# Mutational analysis of a nanobody directed at a UTRA domain-containing protein

The target was a UTRA domain-containing protein from Pseudonocardiaceae, possibly a single domain of the full protein. Its site centred on a β-strand with an accessible backbone, hydrophobic side chains and a glutamate, leading into an arginine-rich stretch. The binder was a 126-residue nanobody (VHH). All structures were modelled, and the effects on binding were estimated from them without experimental testing.

Target sequence: MLTVHQVRLRHEDELMAIPEVVAVTEHENAEMPLIRVFITGRPQRARIPAVLDGYPVEVLIRRKRPF

Starting nanobody: QVQLQESGGGLVQAGGSLTLSCAVSGLTNNNYTIGWFRQAPGKEREFVAAISWLVGSTYYTDSVKGRFTISRDNAKNTVFLQMNSLKPEDTAVYYCAAFAGVLDDDEFRAEDYDYWGQGTQVTVSS

This is the structural model for those sequences.
Amino acid sequence: MLTVHQVRLRHEDELMAIPEVVAVTEHENAEMPLIRVFITGRPQRARIPAVLDGYPVEVLIRRKRPF
Amino acid sequence: QVQLQESGGGLVQAGGSLTLSCAVSGLTNNNYTIGWFRQAPGKEREFVAAISWLVGSTYYTDSVKGRFTISRDNAKNTVFLQMNSLKPEDTAVYYCAAFAGVLDDDEFRAEDYDYWGQGTQVTVSS
Repeated sequence: MLTVHQVRLRHEDELMAIPEVVAVTEHENAEMPLIRVFITGRPQRARIPAVLDGYPVEVLIRRKRPF
Repeated sequence: QVQLQESGGGLVQAGGSLTLSCAVSGLTNNNYTIGWFRQAPGKEREFVAAISWLVGSTYYTDSVKGRFTISRDNAKNTVFLQMNSLKPEDTAVYYCAAFAGVLDDDEFRAEDYDYWGQGTQVTVSS
């Protein structure tokens, strides 16, 4: 079974190719390792997978501030 | 479609405790934030607490830290708000709300939430 770090490396380029995606990271937590995908805009538009190679994907919305 | 139903409101004396529940249905995945907002008469709806559905990360407005605890039971599709040490200024209609995703900042604004319950009244008497 791949580690969450290996899974991030495997999928990072394809995720970063999605126009709304601005960053991809992993979170190593003893209870719930996961991939974090940071986007601008709405999650429905970005069509981010909910699971990658058995790891949950958390989608975080990064808002642009006017100042 | 996401639907939210609050329950557990009522009348309680200052210093008392109350538990609100929010029954959640229609989530299309686990990437939602469920939050509690409240609105006192003549005031704007204000953020109280939120929890991420997937990770369980919790967030609180400063005035309720140490008194209120948000939690979730994903098997029962329910979010809870345990309110302790209640004060008269906690009197408000409490709303459960849902946002698709997790905000990457500290600002929890009502206009960001797409789905809302009908509210439950909490009244704290002195």

Numbering is sequential along each chain and follows no antibody scheme. In the starting model, the binder's CDR3 paired backbone to backbone with target Val59 and Ile61 and set acidic side chains against target Arg62 and Arg63, while CDR1 and CDR2 met the region around target Glu58. Each design was made by mutating the parent sequence, meaning the best nanobody up to that point, and was compared with it.

## D104V, D105F and E107K

Three acidic CDR3 residues were replaced together. Asp104 had formed a salt bridge with target Arg62 and Asp105 with target Arg63, to which the Glu107 backbone was also hydrogen bonded. In the predictions, the variant behaved as a severely compromised binder and adopted no reliable pose. Lost charge complementarity was a plausible cause, although the mutations could not be judged separately.

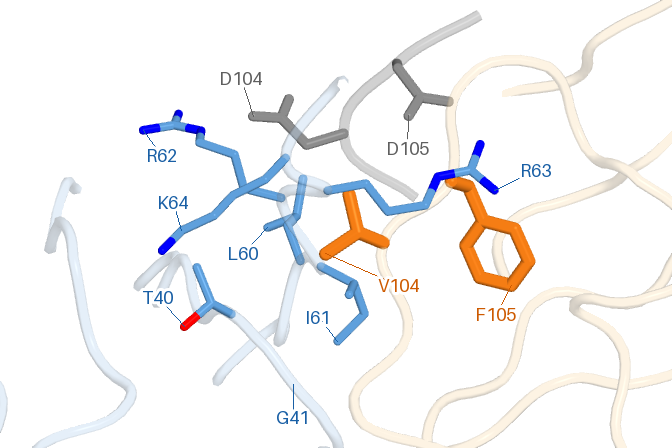
D104V and D105F laid onto the parent pose near target Thr40, Gly41 and Leu60 to Lys64, with old side chains gray, new ones orange and target residues blue. The close-ups each come from a single predicted structure, whose polar contacts are dashed; the discussion ignores those that don't recur across predictions.

## D105S

Asp105, the salt-bridge partner of target Arg63, was changed to serine. The mutation was predicted to do essentially nothing to binding and was not retained. Ser105 hydrogen bonded to the same arginine, and binder Arg109 came to rest against it, suggesting that a charge at position 105 was dispensable.

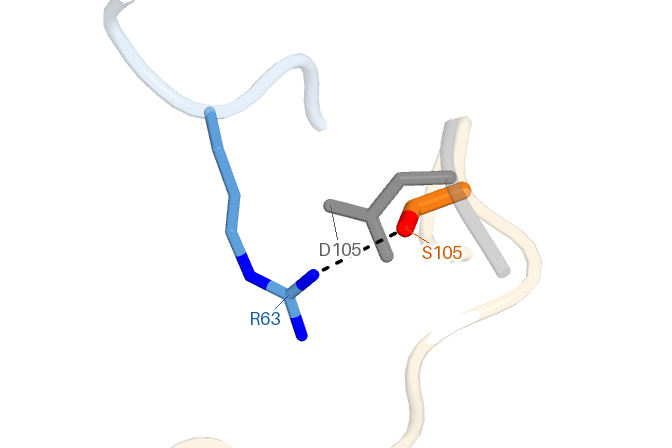
D105S beside target Arg63.

## L54I

Leu54 in CDR2, which lay against target Met32, Pro56 and Glu58, became isoleucine. The variant was predicted to bind less strongly than the parent sequence and could not be placed with confidence. Since the two residues are similar in size and hydrophobicity, the position of the side-chain branch probably mattered.

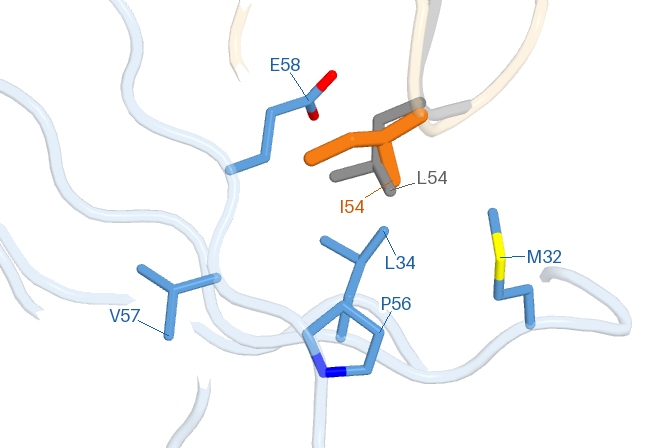
L54I among target Met32, Leu34, Pro56 and Glu58.

## V102S

Serine replaced CDR3 Val102, whose side chain had touched target Glu58 and Leu60 while its backbone paired with target Val59 and Ile61. The predicted result was an improvement in binding, and this design became the parent sequence.

Ser102 kept the backbone pairing and added a hydrogen bond to target Glu58. Binder Ala100 gained contact with target Pro43, whereas binder Leu54 and Leu103 lost their packing against target Pro56 and Ile61, respectively. A small hydroxyl group probably suited the neighbouring carboxylate better than a methyl group had.

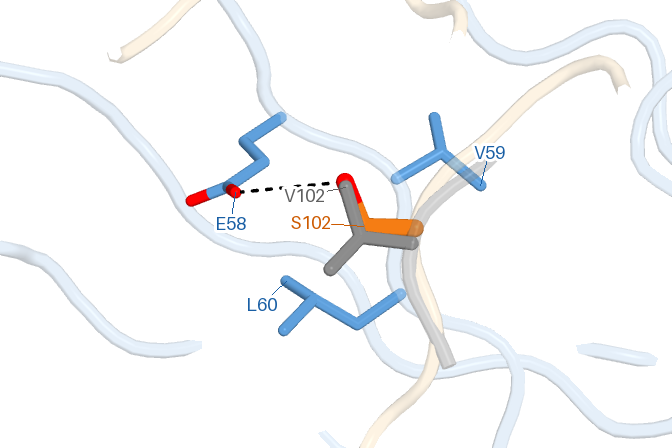
V102S against target Glu58, Val59 and Leu60.

## L54E, L103E and D112Y

Glutamates replaced Leu54, which had contacted target Met32 and Glu58, and CDR3 Leu103, which had lain against target Arg63. Tyrosine replaced Asp112, a salt-bridge partner of that arginine. This binder was expected to engage the target far less tightly than the parent sequence, and no dependable pose emerged. Repulsion from target Glu58 and removal of the salt bridge may both have contributed.

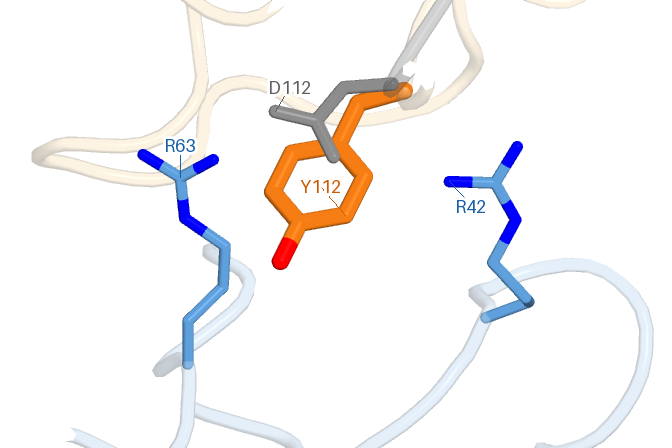
D112Y laid onto the parent pose, with target Arg42 and Arg63.

## D104H

Histidine replaced Asp104, which had packed against target Phe38 and Arg62, formed a salt bridge with the latter and paired with the backbone of target Ile61. Introduced into the parent sequence, D104H produced a large loss in predicted binding. Packing and backbone pairing survived, but the salt bridge disappeared, as did that between binder Asp105 and target Arg63. The negative charge thus appeared important at position 104.

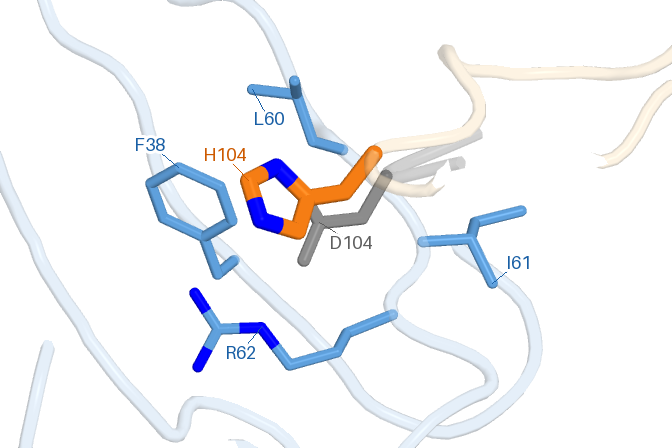
D104H with target Phe38 and Leu60 to Arg62.

## S52K, L103Q and D105N

This design changed CDR2 Ser52, which had only grazed target Glu58, and Leu103, which had rested on target Arg63. It also neutralised Asp105, modelled here in salt bridges with target Arg63 and Arg65. The variant behaved as a weaker binder in the predictions.

Lys52 formed a salt bridge with target Glu58, but Gln103 and Asn105 made only marginal contact, and binder Ala100 parted from target Pro43. The new ion pair apparently failed to offset the looser fit of CDR3.

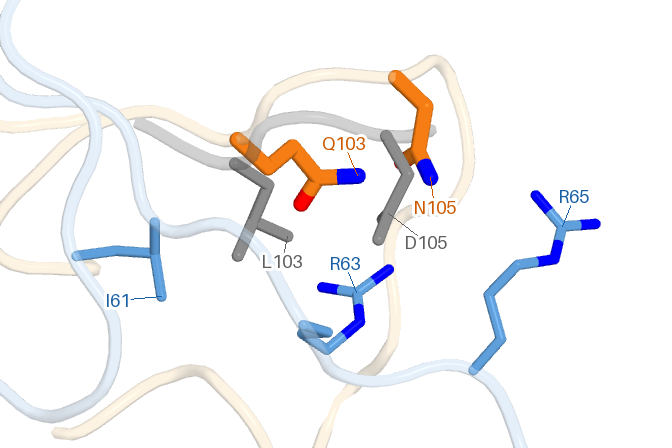
L103Q and D105N near target Ile61, Arg63 and Arg65.

## D104Y

Asp104, lying against target Phe38 and ion paired with target Arg62, was next changed to tyrosine. The mutation was predicted to reduce binding greatly. Tyr104 preserved the packing and backbone bond but not the salt bridge, and a new one between binder Glu107 and target Lys64 seemed a poor substitute.

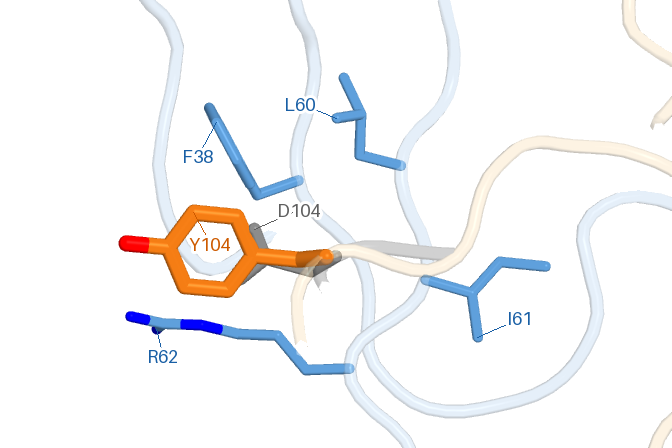
D104Y with target Phe38 and Leu60 to Arg62.

## S102L

Leucine replaced Ser102, removing the hydroxyl that had bonded to target Glu58 beside the paired backbones. The variant was computed to bind far less strongly than the parent sequence, and its placement was uncertain. As valine had been accommodated here, the longer leucine may have crowded the target strand.

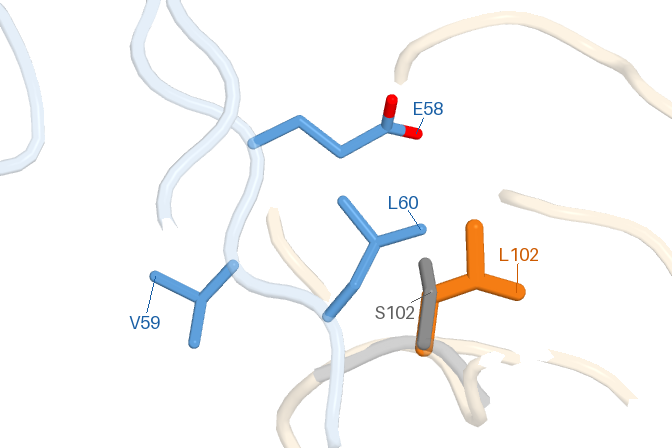
S102L beside target Glu58, Val59 and Leu60.

## A100Q

Ala100 in CDR3, which had touched Pro43 in a target helix, was extended to glutamine. The modelled result was improved binding, and the mutation joined V102S in the parent sequence.

Gln100 packed against both Pro43 and Gln44 of the target, and binder Ser102 settled against target Glu58. Binder Asn31 gave up its hydrogen bond to the backbone of target Val57 and its packing with target Val59. The longer polar side chain probably helped by covering more of the helix.

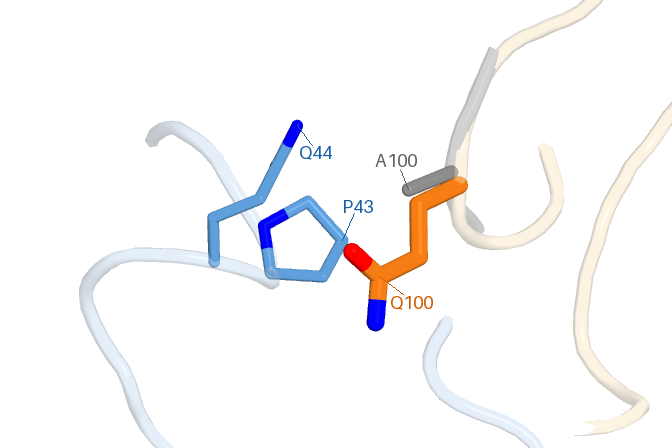
A100Q against target Pro43 and Gln44.

## I34M

Ile34 in CDR1, which had made no consistent contact with the target, became methionine. This binder was expected to engage the target about as tightly as the parent sequence. Met34 likewise stayed out of the interface, and the mutation was not kept.

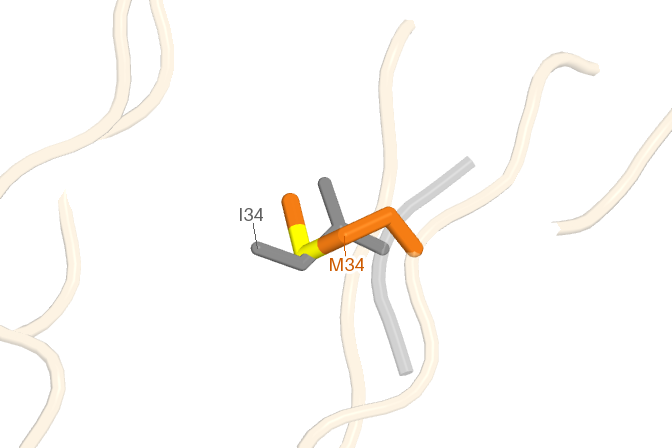
I34M, with no target residue near enough to be drawn.

## E111D

Glu111 in CDR3, in glancing contact with target Arg42, was shortened to aspartate. The mutation produced no net change in predicted binding and was not carried forward. Asp111 kept both the charge and the marginal contact, which probably explained the similarity.

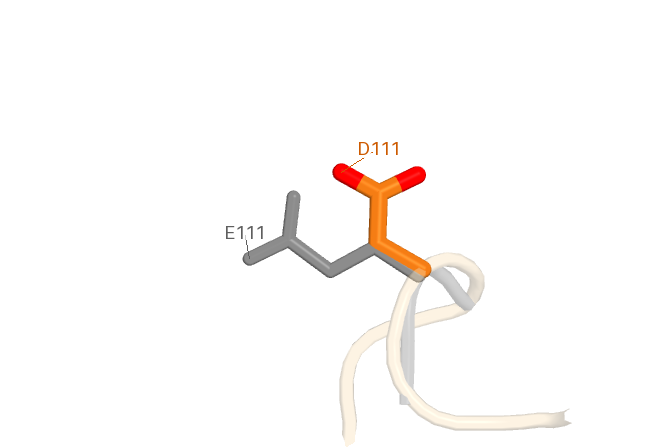
E111D, with no target residue within drawing range.

## L54F, G101P and E107T

This design altered Leu54, which had contacted target Met32 and Glu58, Gly101, which had brushed target Pro43 and Val59, and Glu107, whose backbone had bonded to target Arg63. In the models it behaved as a greatly impaired binder with no well-defined pose. Proline may have distorted CDR3 just before the paired segment, or phenylalanine may have been too bulky, but neither was tested alone.

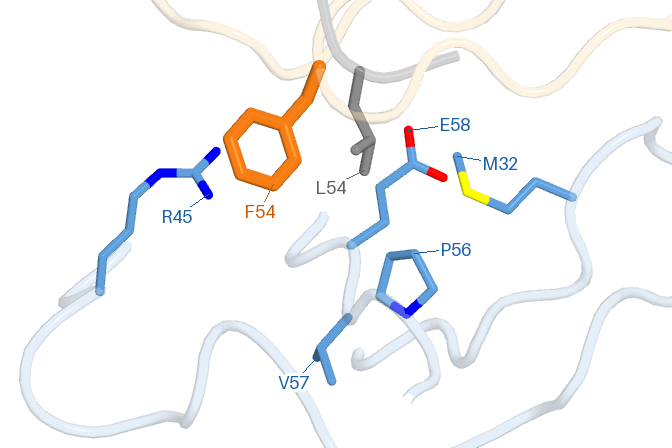
L54F among target Met32, Arg45, Pro56 and Glu58.

## N31H, D104E and E107M

Histidine replaced CDR1 Asn31, which had touched target Glu58 and bonded to the backbone of target Val59. Asp104, the partner of target Arg62, became glutamate, and Glu107, backbone bonded to target Arg63, became methionine. The combination was predicted to reduce binding sharply and gave no trustworthy pose. Keeping the charge at position 104 was therefore insufficient here, although the mutation responsible remained unknown.

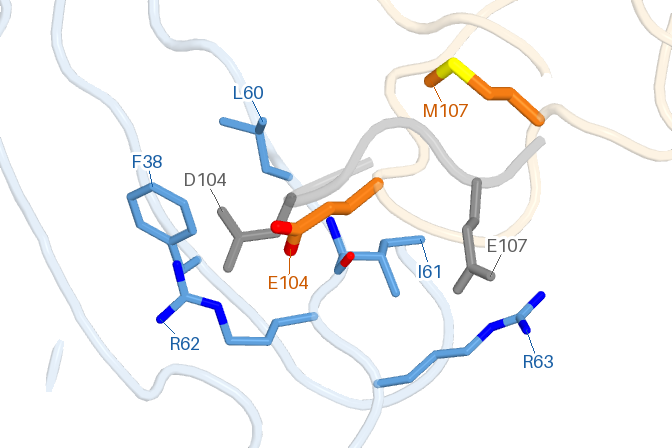
D104E and E107M near target Phe38 and Leu60 to Arg63.

## D104Y in the Gln100 background

Tyrosine again replaced Asp104 beside target Phe38 and Arg62, now in a binder carrying Gln100. The variant was predicted to bind less strongly than the parent sequence. Packing and backbone pairing persisted, and binder Asp112 gained packing with target Arg63, leaving the missing salt bridge to target Arg62 as the likely cause.

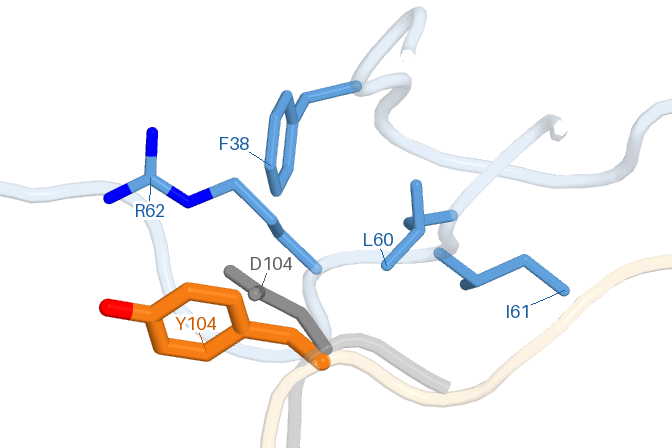
D104Y in the Gln100 background, with target Phe38 and Leu60 to Arg62.

## Q100F

Phenylalanine replaced Gln100, which had lain against target Pro43 and Gln44. The computed result was a loss of binding. Phe100 kept contact with target Pro43 but exchanged Gln44 for Val59. Binder Asn31 recovered its earlier contacts, while binder Ser102 lost its hydrogen bond to target Glu58 and its packing with Glu58 and Leu60. The ring may have shifted the adjoining part of CDR3.

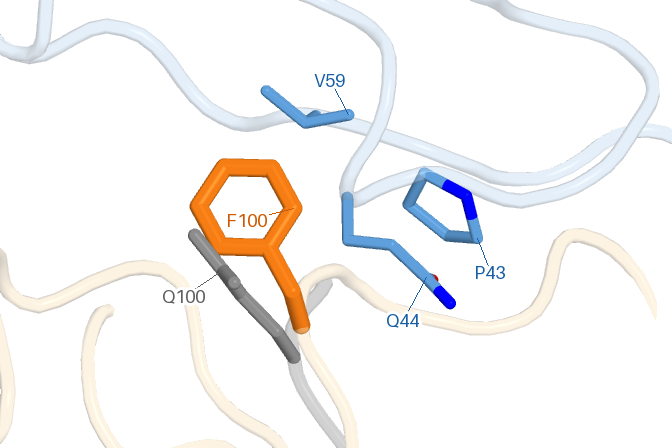
Q100F with target Pro43, Gln44 and Val59.

## S102V

Ser102, which had touched target Leu60 and hydrogen bonded to target Glu58, was returned to valine. The revertant was expected to engage the target less tightly than the parent sequence. Val102 retained the packing and backbone pairing, and binder Asn31 and Leu54 regained earlier contacts, but the side-chain hydrogen bond was gone. This supported the inference that the hydroxyl gave serine its advantage.

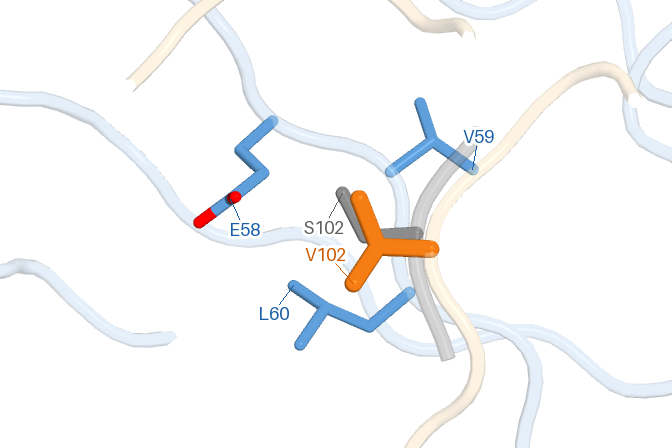
S102V against target Glu58, Val59 and Leu60.

## D105A, E111D and Y113F

Three CDR3 residues were changed: Asp105, in a salt bridge with target Arg63, Glu111, which had scarcely reached target Arg42, and Tyr113, which had no persistent target contact. Together the mutations produced a gain in predicted binding, and all entered the parent sequence.

Ala105 only skimmed target Arg63, Asp111 made a backbone hydrogen bond to target Arg42, and Phe113 still lacked steady contact. The loop may have seated better against Arg42, but E111D alone had been neutral, so no single mutation could be credited.

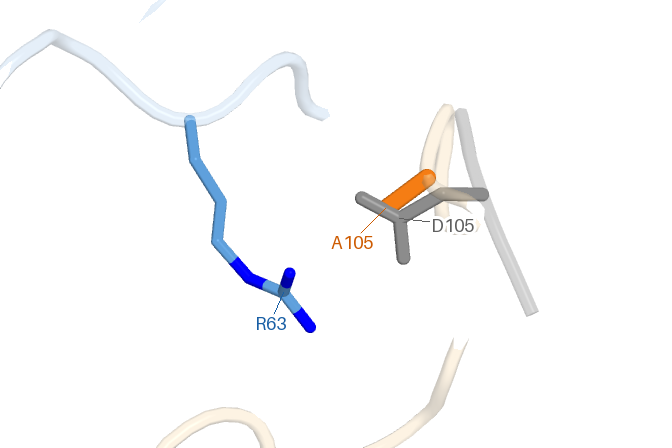
D105A beside target Arg63.

## L54W, S102H and A105D

Tryptophan replaced Leu54, next to target Met32 and Glu58, and histidine replaced Ser102, the hydrogen-bond partner of that glutamate. Ala105, in slight contact with target Arg63, reverted to aspartate. The variant behaved as a much poorer binder in the predictions and lacked a credible pose. Because earlier parents had tolerated Asp105, crowding by the two larger side chains was the likelier explanation.

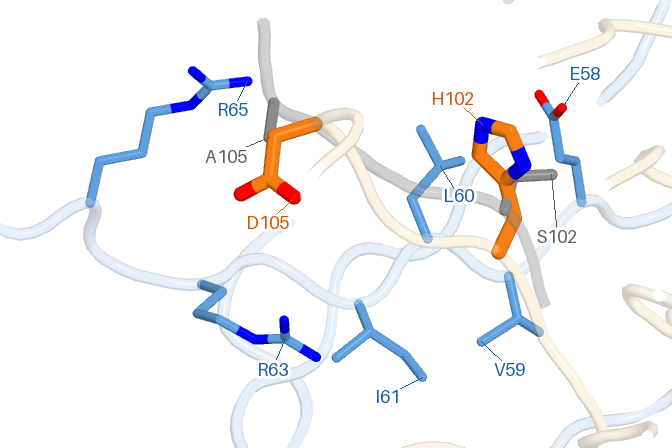
S102H and A105D near target Glu58 to Ile61, Arg63 and Arg65.

## The final design and the preferences of the target

The best design carried A100Q, V102S, D105A, E111D and Y113F. It was predicted to bind far better than the starting nanobody, and its interface was modelled with confidence.

Final nanobody: QVQLQESGGGLVQAGGSLTLSCAVSGLTNNNYTIGWFRQAPGKEREFVAAISWLVGSTYYTDSVKGRFTISRDNAKNTVFLQMNSLKPEDTAVYYCAAFQGSLDADEFRADDFDYWGQGTQVTVSS

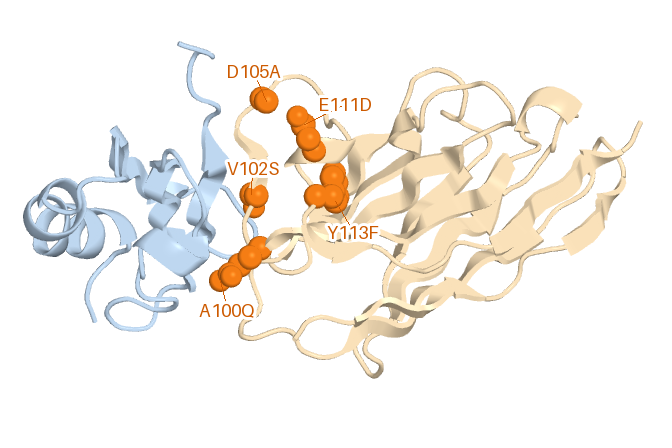
The final complex, with the target pale blue, the binder pale orange and side chains that differ from the start as orange spheres.

The predictions favoured a CDR3 that paired with the target strand through the backbones of positions 102 and 104. Position 102 did best with a small hydrogen-bond donor, serine, facing target Glu58, and position 104 with aspartate against target Phe38 and Arg62. At position 100, glutamine was preferred to alanine or phenylalanine against target Pro43.

Around this core, binder Asn31 bonded to the backbone of target Val59, binder Leu54 covered target Met32 and Glu58, and binder Phe99 lay on target Ile61. The binder's Asp111 and Asp114 held target Arg42, and its Glu107 backbone and Asp112 held target Arg63, although most of these contacts were not probed individually. Position 105 did not require a charge.

The predictions disfavoured histidine or tyrosine in place of the aspartate at 104, hydrophobic or bulky residues at 102, and even the conservative exchange of Leu54 for isoleucine. Overall, they favoured close backbone pairing supported by well-placed polar and acidic side chains over added hydrophobic bulk.